The chemical problem at this site was how to bind a surface crowded with arginine and lysine, whose charged tips are costly to pull out of water and whose long stems are greasy. The target was a helix-turn-helix transcriptional regulator from Actinomyces, possibly just one domain of it, and the binder was an antibody Fv. All structures and binding effects here were computed, not measured.

Target sequence: MMRASSASRPDLVLSALLVDQAEPWVTTTRRLARSGASAREAARALDWSERTLRRRMLKNFGYGYATLVRVERAHRARSLLQRGLSPADVSAMTGYADQSHLTREFARMVGVTPAQFSEAAKRSTLLPSGSSTVA

Starting design: VH: EVKLVESGGGLVQPGGSLRLSCATSGFTFSDYHMAWVRQPPGKALEWLAFIDRELEDSTTDYSASVKGRFTISRDNSQSILYLQMNTLRAEDSATYYCARNDFRNPEDVYWGQGTLVTVSA VL: QVLMTQTPLSLPVSLGDQASISCRSSQSLQLSPDDNDLEWYLQKPGQSPKLLIYKASNRASGVPDRFSGSGSGTDFTLKISRVEAEDLGVYYCFQDLFDYATFGGGTKLEIK

In silico complex, binder last:
Amino acid sequence: MMRASSASRPDLVLSALLVDQAEPWVTTTRRLARSGASAREAARALDWSERTLRRRMLKNFGYGYATLVRVERAHRARSLLQRGLSPADVSAMTGYADQSHLTREFARMVGVTPAQFSEAAKRSTLLPSGSSTVA
Amino acid sequence: EVKLVESGGGLVQPGGSLRLSCATSGFTFSDYHMAWVRQPPGKALEWLAFIDRELEDSTTDYSASVKGRFTISRDNSQSILYLQMNTLRAEDSATYYCARNDFRNPEDVYWGQGTLVTVSA
Amino acid sequence: QVLMTQTPLSLPVSLGDQASISCRSSQSLQLSPDDNDLEWYLQKPGQSPKLLIYKASNRASGVPDRFSGSGSGTDFTLKISRVEAEDLGVYYCFQDLFDYATFGGGTKLEIK
């Protein structure tokens, strides 16, 4: 559905969803990121140093915990856009400072702008929530 | 092909400074973290510092042996990695290597040929 | 700081011998039951280091199957089943899991 060639960048939201969920710390770390916990709070919850958390994050996700927080926010924004909400409403609901902030972050994390994503979702025939089923 | 070429080594006096460069090609430099490793003549390899990719805000980390004296940096527009070495000591004499690695895919690792730094009065 | 202790420091062999190199870390390198953050490098004279083994037991692309890595936690072993001339050089274990990365002291594989 989405054209891969237009962004050239990997979809960091999809990458996070493909990390092996069999390890309890992965599930815990994603939950903490979704809740907005700081890197310090997440490391403490795992009984790790912040440096250990960063190294394990880099090895398993390919990016650090602070980036995962941004990725999880973009994941929620993606789900709301798939459900038909406007970028303005999505920005307000997901804690971006404004619609411009949503646009930059979403493009960075997902590989296309919110507008491009919404247009592609409209052209998908009767796919009730293709992207959100991965989560 | 991935290529890493260090330069800027040479003879320097104790207390002096030197800046090493690592010119890179064959990959999208800004997408990779980079590291410096040194090897004194006849001795073991010693990891020194790394700098993360642009996505990670180019976050840096240093070994205790060089923290506060050395600074790793990158120029993503020119695809060059740097090591600024200040307050040099005799024990800093070594061949200095730059390296690209990938934490997620460790076999995706590349090293330069090294540049020699000699700290001698 | 994680200390990486290699033994032996020098390993003289004849061609065709088996060789075994030990690496011990001061802290566990285990990320999960099947995942340990331990790499083995070979540095031949005048060359940059080359990766042989990653995650304790996985051979890097192009590395012959006479090389095998094993171990978990704090104790790791690199074995060479039949040493060839191209295998000579200095072997290093390496970790980058904790505060900063650490190499072992090296093991020189050389001809008797």

Numbering runs sequentially along each chain, with no antibody scheme applied. Each variant was built on and compared with the working design, meaning the best one up to that point.

The light-chain L31R variant was predicted to be affinity-neutral. Leu31, in CDR-L1, had rested against target Arg56, whereas the arginine hydrogen-bonded to target Asn60. One contact apparently paid for the other, and the substitution was not kept.

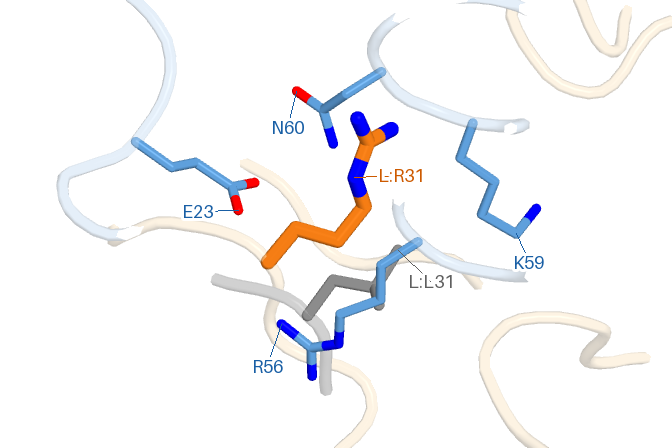
Light-chain L31R near target Arg56, Lys59 and Asn60, with the old side chain in gray, the new one in orange and target residues in blue. These views use one predicted model apiece and draw its polar contacts as dashes; the text goes by what most predictions agree on, which may be fewer bonds.

There was reason to expect that light-chain L31P with A101P made binding stronger. Pro31 only grazed target Arg56, but Pro101 in CDR-L3 packed against target Arg55, where alanine had made no steady contact. Light-chain Asp99 gained hydrogen bonds to target Ser49 and Thr52, while heavy-chain Glu56 lost its salt bridge to target Arg54. Proline restricts the backbone and may have steadied these loops, though neither substitution could be credited alone. Both entered the working design.

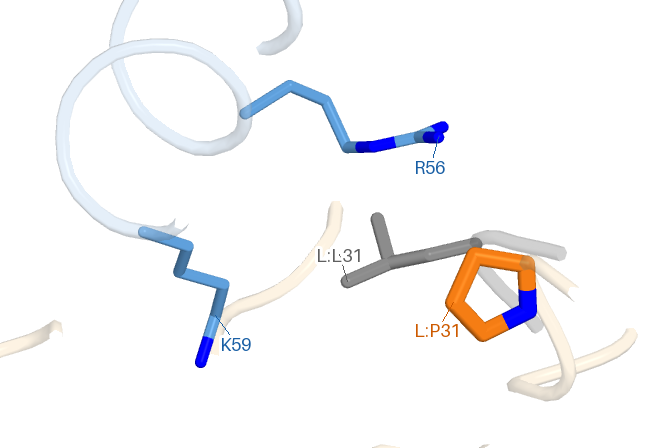
Light-chain L31P with target Arg56 and Lys59.

With light-chain F98N, the modelled interaction was essentially unaffected. Phe98 in CDR-L3 had only brushed target Thr52 and Arg55, so little packing was at stake. Asparagine hydrogen-bonded to target Arg56, but such a bond may merely replace one with water. Phe98 stayed.

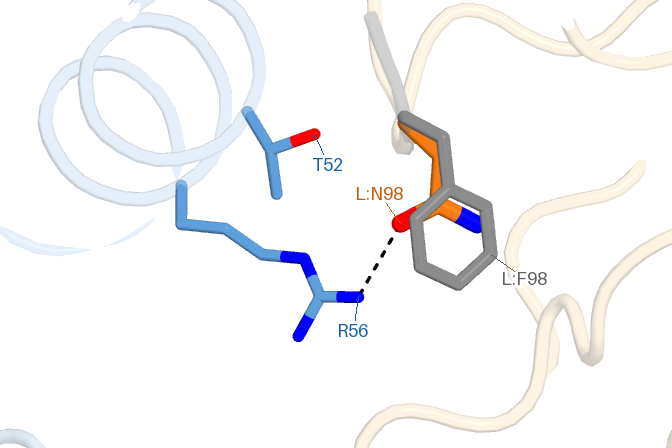
Light-chain F98N with target Thr52 and Arg56.

With light-chain D35T, computed affinity stayed put. Neither aspartate nor threonine at this CDR-L1 position made steady contact with the target, which probably explains why losing the charge mattered so little. The working design was unchanged.

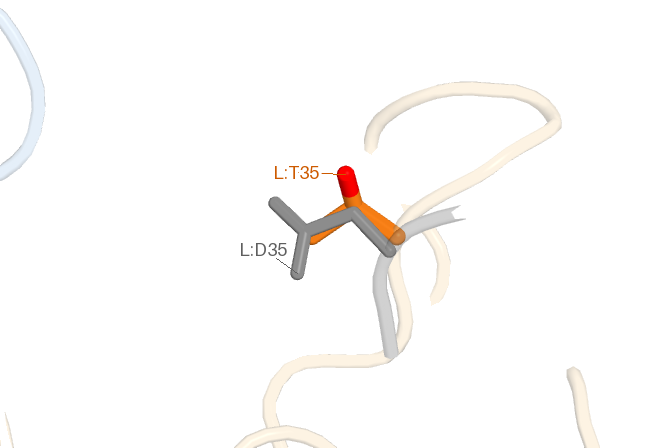
Light-chain D35T, with no target residue close enough to be drawn.

For heavy-chain F103Y with light-chain D35T, the prediction was a gain of affinity. Phe103 in CDR-H3 had packed against target Leu58 and Lys59, and tyrosine kept only Leu58. Thr35 again made no steady contact, while heavy-chain Leu55 picked up target Met109. Because D35T alone had been neutral, the tyrosine was the likelier cause, although its own contacts did not explain the gain. Both were carried forward.

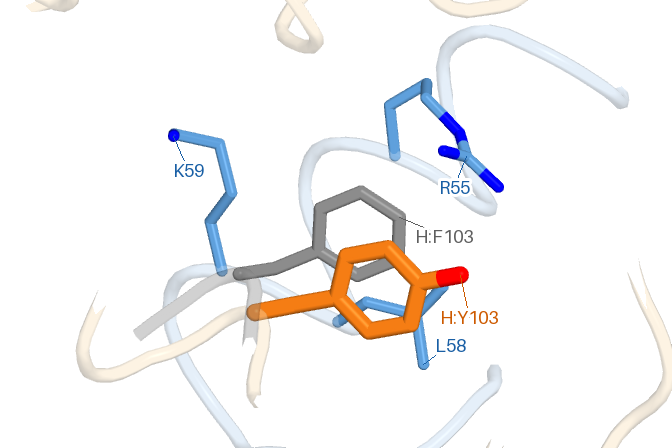
Heavy-chain F103Y with target Arg55, Leu58 and Lys59.

Heavy-chain R104M with light-chain D37E was modelled as an affinity-enhancing change. Methionine preserved the CDR-H3 arginine's packing on target Phe61 and Gly62 without bringing positive charge to a basic surface. In CDR-L1, Asp37 had by then only been packing against target Lys59, and the longer glutamate added a salt bridge. Elsewhere, heavy-chain Asp57 gained a salt bridge to target Arg70, and heavy-chain Asp52 lost one to target Arg54. Either substitution could have helped, and both were kept.

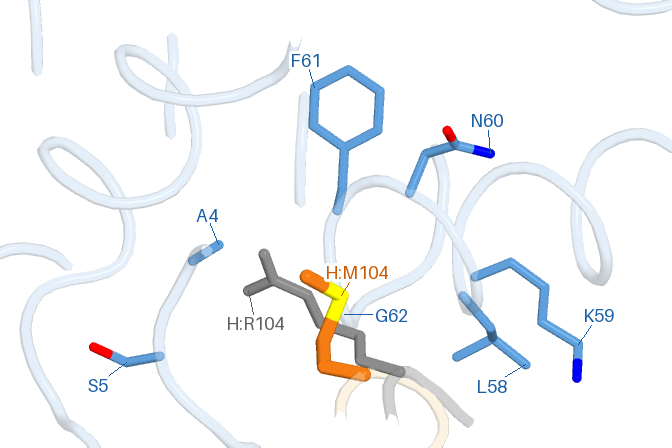
Heavy-chain R104M with target Asn60, Phe61 and Gly62.

Heavy-chain Y32T with light-chain L97D was expected to make binding weaker. Position 32 in CDR-H1 had no steady target contact either way. Leu97 in CDR-L3 had packed against target Arg56 and hydrogen-bonded to it through the backbone, and aspartate traded both for a salt bridge. The ion pair may have been worth less than what it displaced, or losing Tyr32 may have unsettled its loop. Neither substitution was kept.

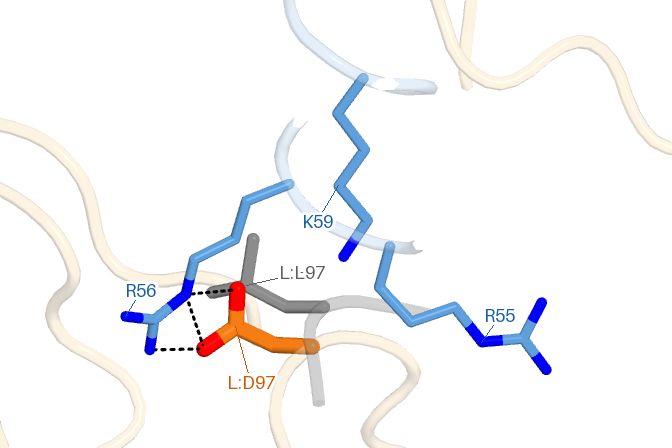
Light-chain L97D with target Arg55, Arg56 and Lys59.

With heavy-chain E54D and E56L, both in CDR-H2, the predicted interaction suffered badly. Shortening Glu54 removed only a glancing contact with target Arg108. Glu56, however, had hydrogen-bonded to target Thr67 and the Gly64 backbone while packing on Tyr63 and Thr67. Leucine lost those bonds and lay against target Leu12, Thr67, Arg70, Arg108 and Met109, while heavy-chain Leu55 lost its contact with Arg108. Broader packing seemed a poor substitute for well-placed polar bonds, though E54D may have contributed. The pair was dropped.

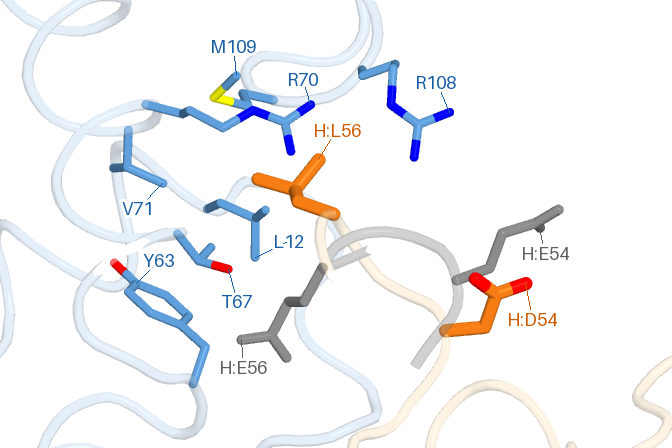
Heavy-chain E56L and E54D with target Leu12, Tyr63, Thr67, Arg70, Arg108 and Met109.

With light-chain L97Y and Y100R in CDR-L3, modelled affinity decreased sharply. Tyr97 still packed on and hydrogen-bonded to target Arg56. Arg100 kept the old tyrosine's packing on target Arg51, but replaced its hydrogen bond with a positive charge next to another. That repulsion was the most plausible culprit, although it was not tested separately. Heavy-chain His33 and Phe50 also lost touch with target Leu58, and the variant was set aside.

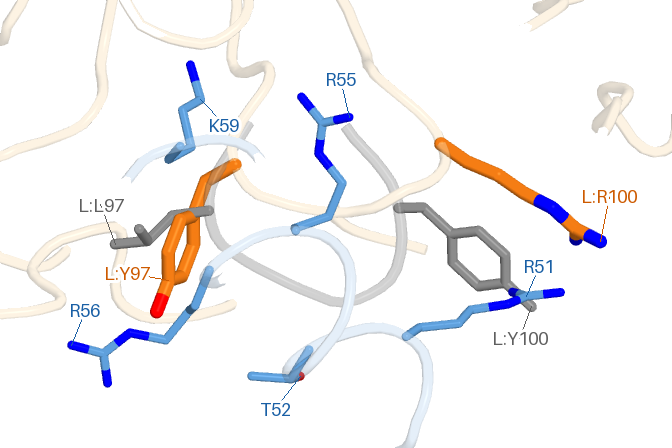
Light-chain L97Y and Y100R with target Arg51, Arg55 and Arg56.

For heavy-chain D57Q with Y103I, the prediction was a large loss of affinity. Asp57 in CDR-H2 had formed salt bridges with target Arg70 and Arg108, which neutral glutamine cannot do. Tyr103 had covered target Leu58, and branched isoleucine has a very different shape from a flat ring. The variant could not be placed reliably on the target, so its contacts were unknown and either change could have been responsible. Neither was kept.

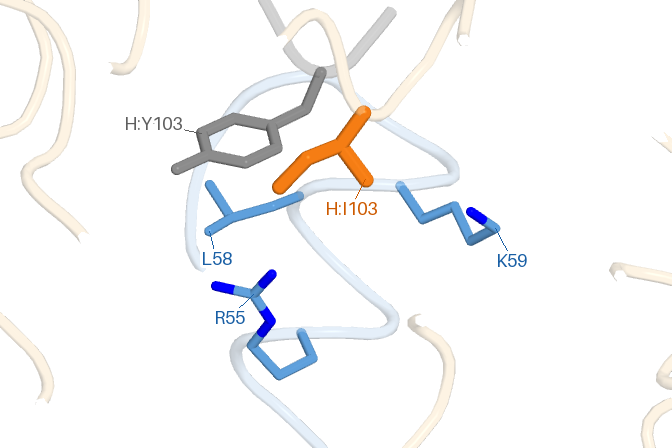
Heavy-chain Y103I with target Arg55, Leu58 and Lys59.

Heavy-chain D57K with light-chain D99N was computed to be strongly affinity-reducing. Lysine reversed the charge that had faced target Arg70 and Arg108. Asp99 in CDR-L3 had hydrogen-bonded to target Ser49 and Thr52 and packed on Arg51, and asparagine offered a similar shape without the charge. No trustworthy binding geometry emerged, but making the binder more positive at both places plausibly worked against it. The working design kept both aspartates.

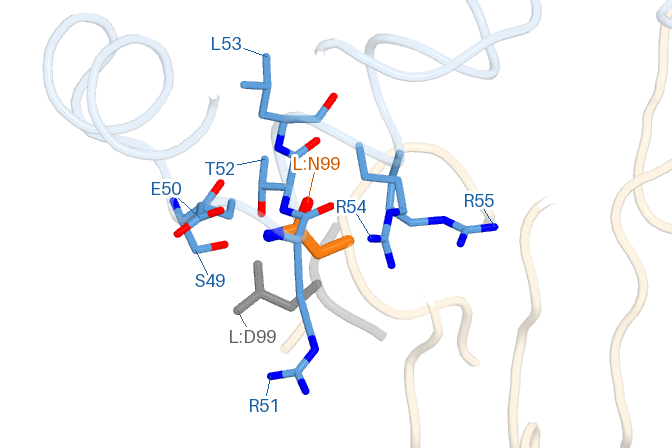
Light-chain D99N, laid onto the earlier design's pose, with target Ser49, Arg51 and Thr52.

There was reason to expect that heavy-chain D52S made binding stronger. Asp52 in CDR-H2 no longer had a steady target contact, and serine made none either. Heavy-chain His33 gained a hydrogen bond to the target Gly62 backbone, while heavy-chain Asp57 lost its salt bridge to target Arg70. The effect appeared indirect: removing a carboxylate with no target partner may have let neighboring residues settle better. Ser52 joined the working design.

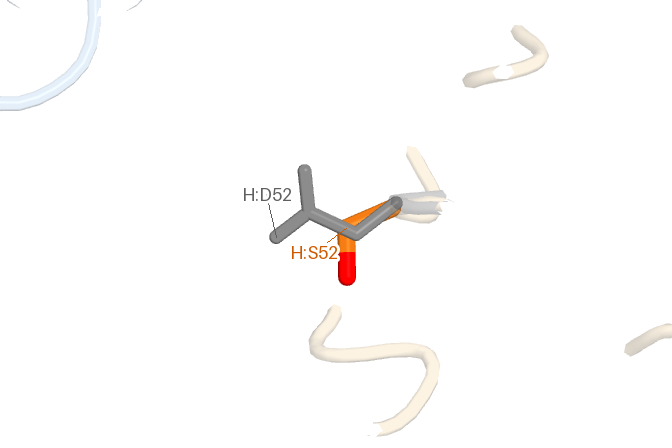
Heavy-chain D52S, with no target residue near enough to be drawn.

With heavy-chain Y103L and light-chain D96M, the computed interaction suffered heavily. Leucine removed the ring that had rested on target Leu58. Asp96 in CDR-L3 had formed a salt bridge with target Arg55 and packed against Lys59, and methionine could at best have replaced the packing. The complex was too uncertain to read new contacts from or to divide the blame, and both substitutions were discarded.

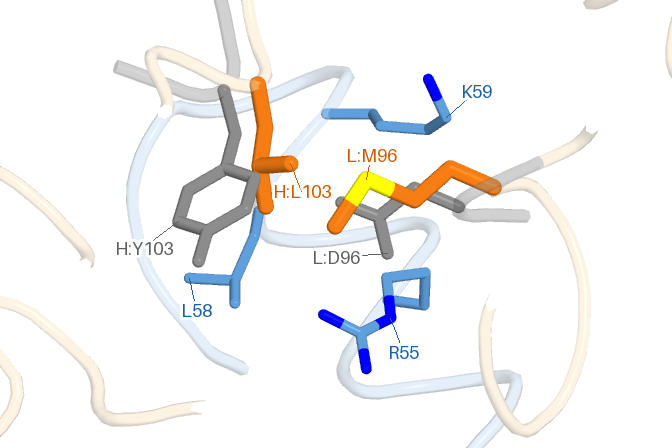
Heavy-chain Y103L and light-chain D96M with target Arg55, Leu58 and Lys59.

With light-chain L97T and D99L, predicted affinity fell steeply. Leu97 had packed against target Arg56 and Lys59, which the smaller threonine hardly reached. Leu99 lost the aspartate's hydrogen bonds to target Ser49 and Thr52 and only skimmed Arg51 and Arg55. Light-chain Asp96 also switched its salt bridge from target Arg55 to Lys59. CDR-L3 seemed to have loosened its hold at both positions, and the pair was not kept.

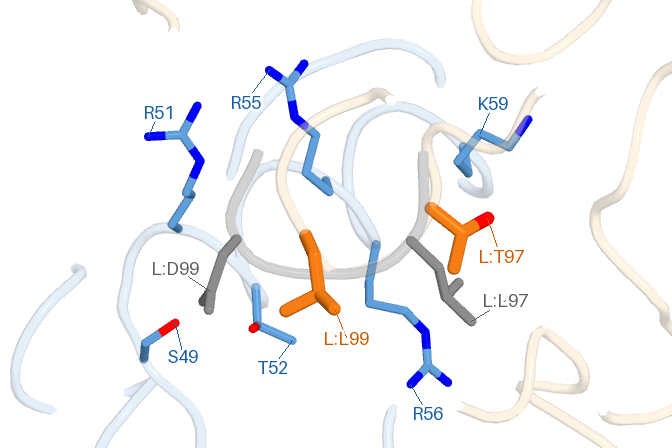
Light-chain D99L and L97T with target Ser49, Arg51, Thr52, Arg55, Arg56 and Lys59.

For heavy-chain L55G, the prediction was a large loss of affinity. Leu55 in CDR-H2 had nestled against target Leu12, Arg108 and Met109. Glycine retained the backbone hydrogen bond to target Arg70 but none of that packing, and heavy-chain Glu56 lost its hydrogen bond to target Thr67. This lone substitution suggested that the leucine both filled a greasy patch and helped position its neighbor. Leu55 stayed.

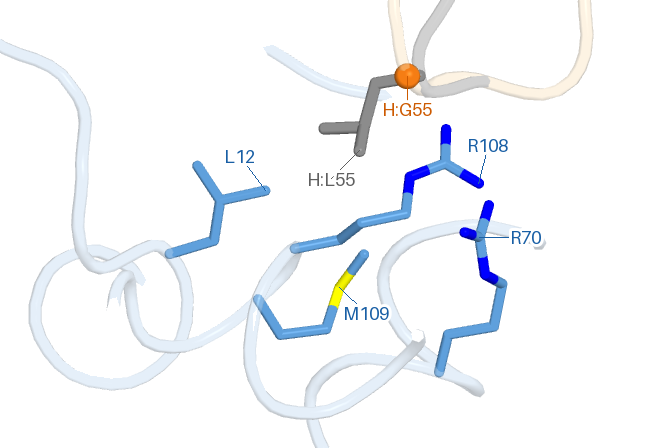
Heavy-chain L55G with target Leu12, Arg70, Arg108 and Met109.

Light-chain D96G was modelled as a severely affinity-reducing change. Glycine removed the side chain that had paired with target Arg55 and leaned on Lys59, and no dependable complex was obtained. Extra loop flexibility may have contributed, but lost charge would also fit the earlier variant containing D96M. Asp96 was retained.

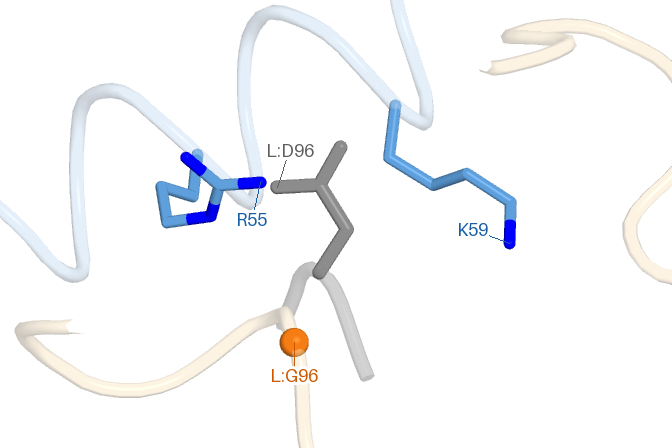
Light-chain D96G with target Arg55 and Lys59.

The best design overall carried heavy-chain D52S, F103Y and R104M with light-chain L31P, D35T, D37E and A101P. It was predicted to bind far better than the starting design, and its interface was modelled with confidence.

Final design: VH: EVKLVESGGGLVQPGGSLRLSCATSGFTFSDYHMAWVRQPPGKALEWLAFISRELEDSTTDYSASVKGRFTISRDNSQSILYLQMNTLRAEDSATYYCARNDYMNPEDVYWGQGTLVTVSA VL: QVLMTQTPLSLPVSLGDQASISCRSSQSLQPSPDTNELEWYLQKPGQSPKLLIYKASNRASGVPDRFSGSGSGTDFTLKISRVEAEDLGVYYCFQDLFDYPTFGGGTKLEIK

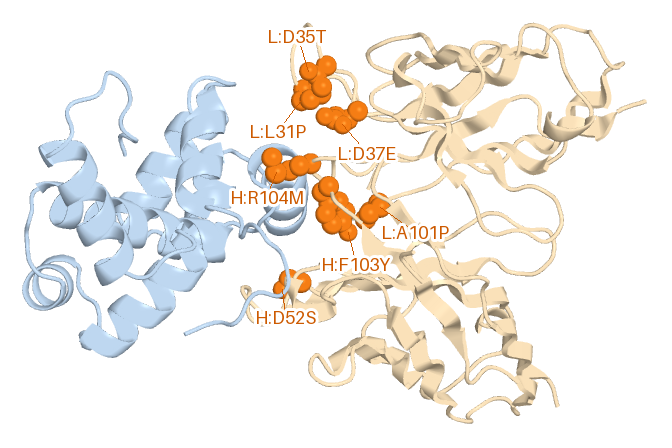
The whole final complex, with the target in pale blue, the binder in pale orange and side chains that differ from the start as orange spheres.

Taken together, the predictions favored carboxylates with well-placed partners: light-chain Asp96 at target Arg55, light-chain Glu37 at Lys59, light-chain Asp99 at Ser49 and Thr52, and heavy-chain Glu56 at Gly64 and Thr67. Heavy-chain Asp61 paired with target Arg51 and Arg54 but was never varied. Heavy-chain Asp57 also looked worth keeping, although its salt bridges did not persist in the final model.

Between these polar anchors, the predictions favored hydrophobic packing: heavy-chain Leu55 against target Leu12, Arg108 and Met109, an aromatic ring at heavy-chain 103 over Leu58, and uncharged heavy-chain Met104 along Asn60 to Gly62. Light-chain Leu97 and Pro101 covered the target's basic side chains, Leu97 at Arg56 and Lys59 and Pro101 at Arg55.

Single substitutions made the clearest case for heavy-chain Leu55 and light-chain Asp96, while the other anchors rested on paired changes or contacts alone. The predictions argued against stripping these anchors to glycine, swapping bonded carboxylates for greasy residues, or placing positive charge beside target Arg51, Arg70 or Arg108. Nor did they reward acidity for its own sake, since aspartate was favored where it had a fitting partner and dispensable where it had none.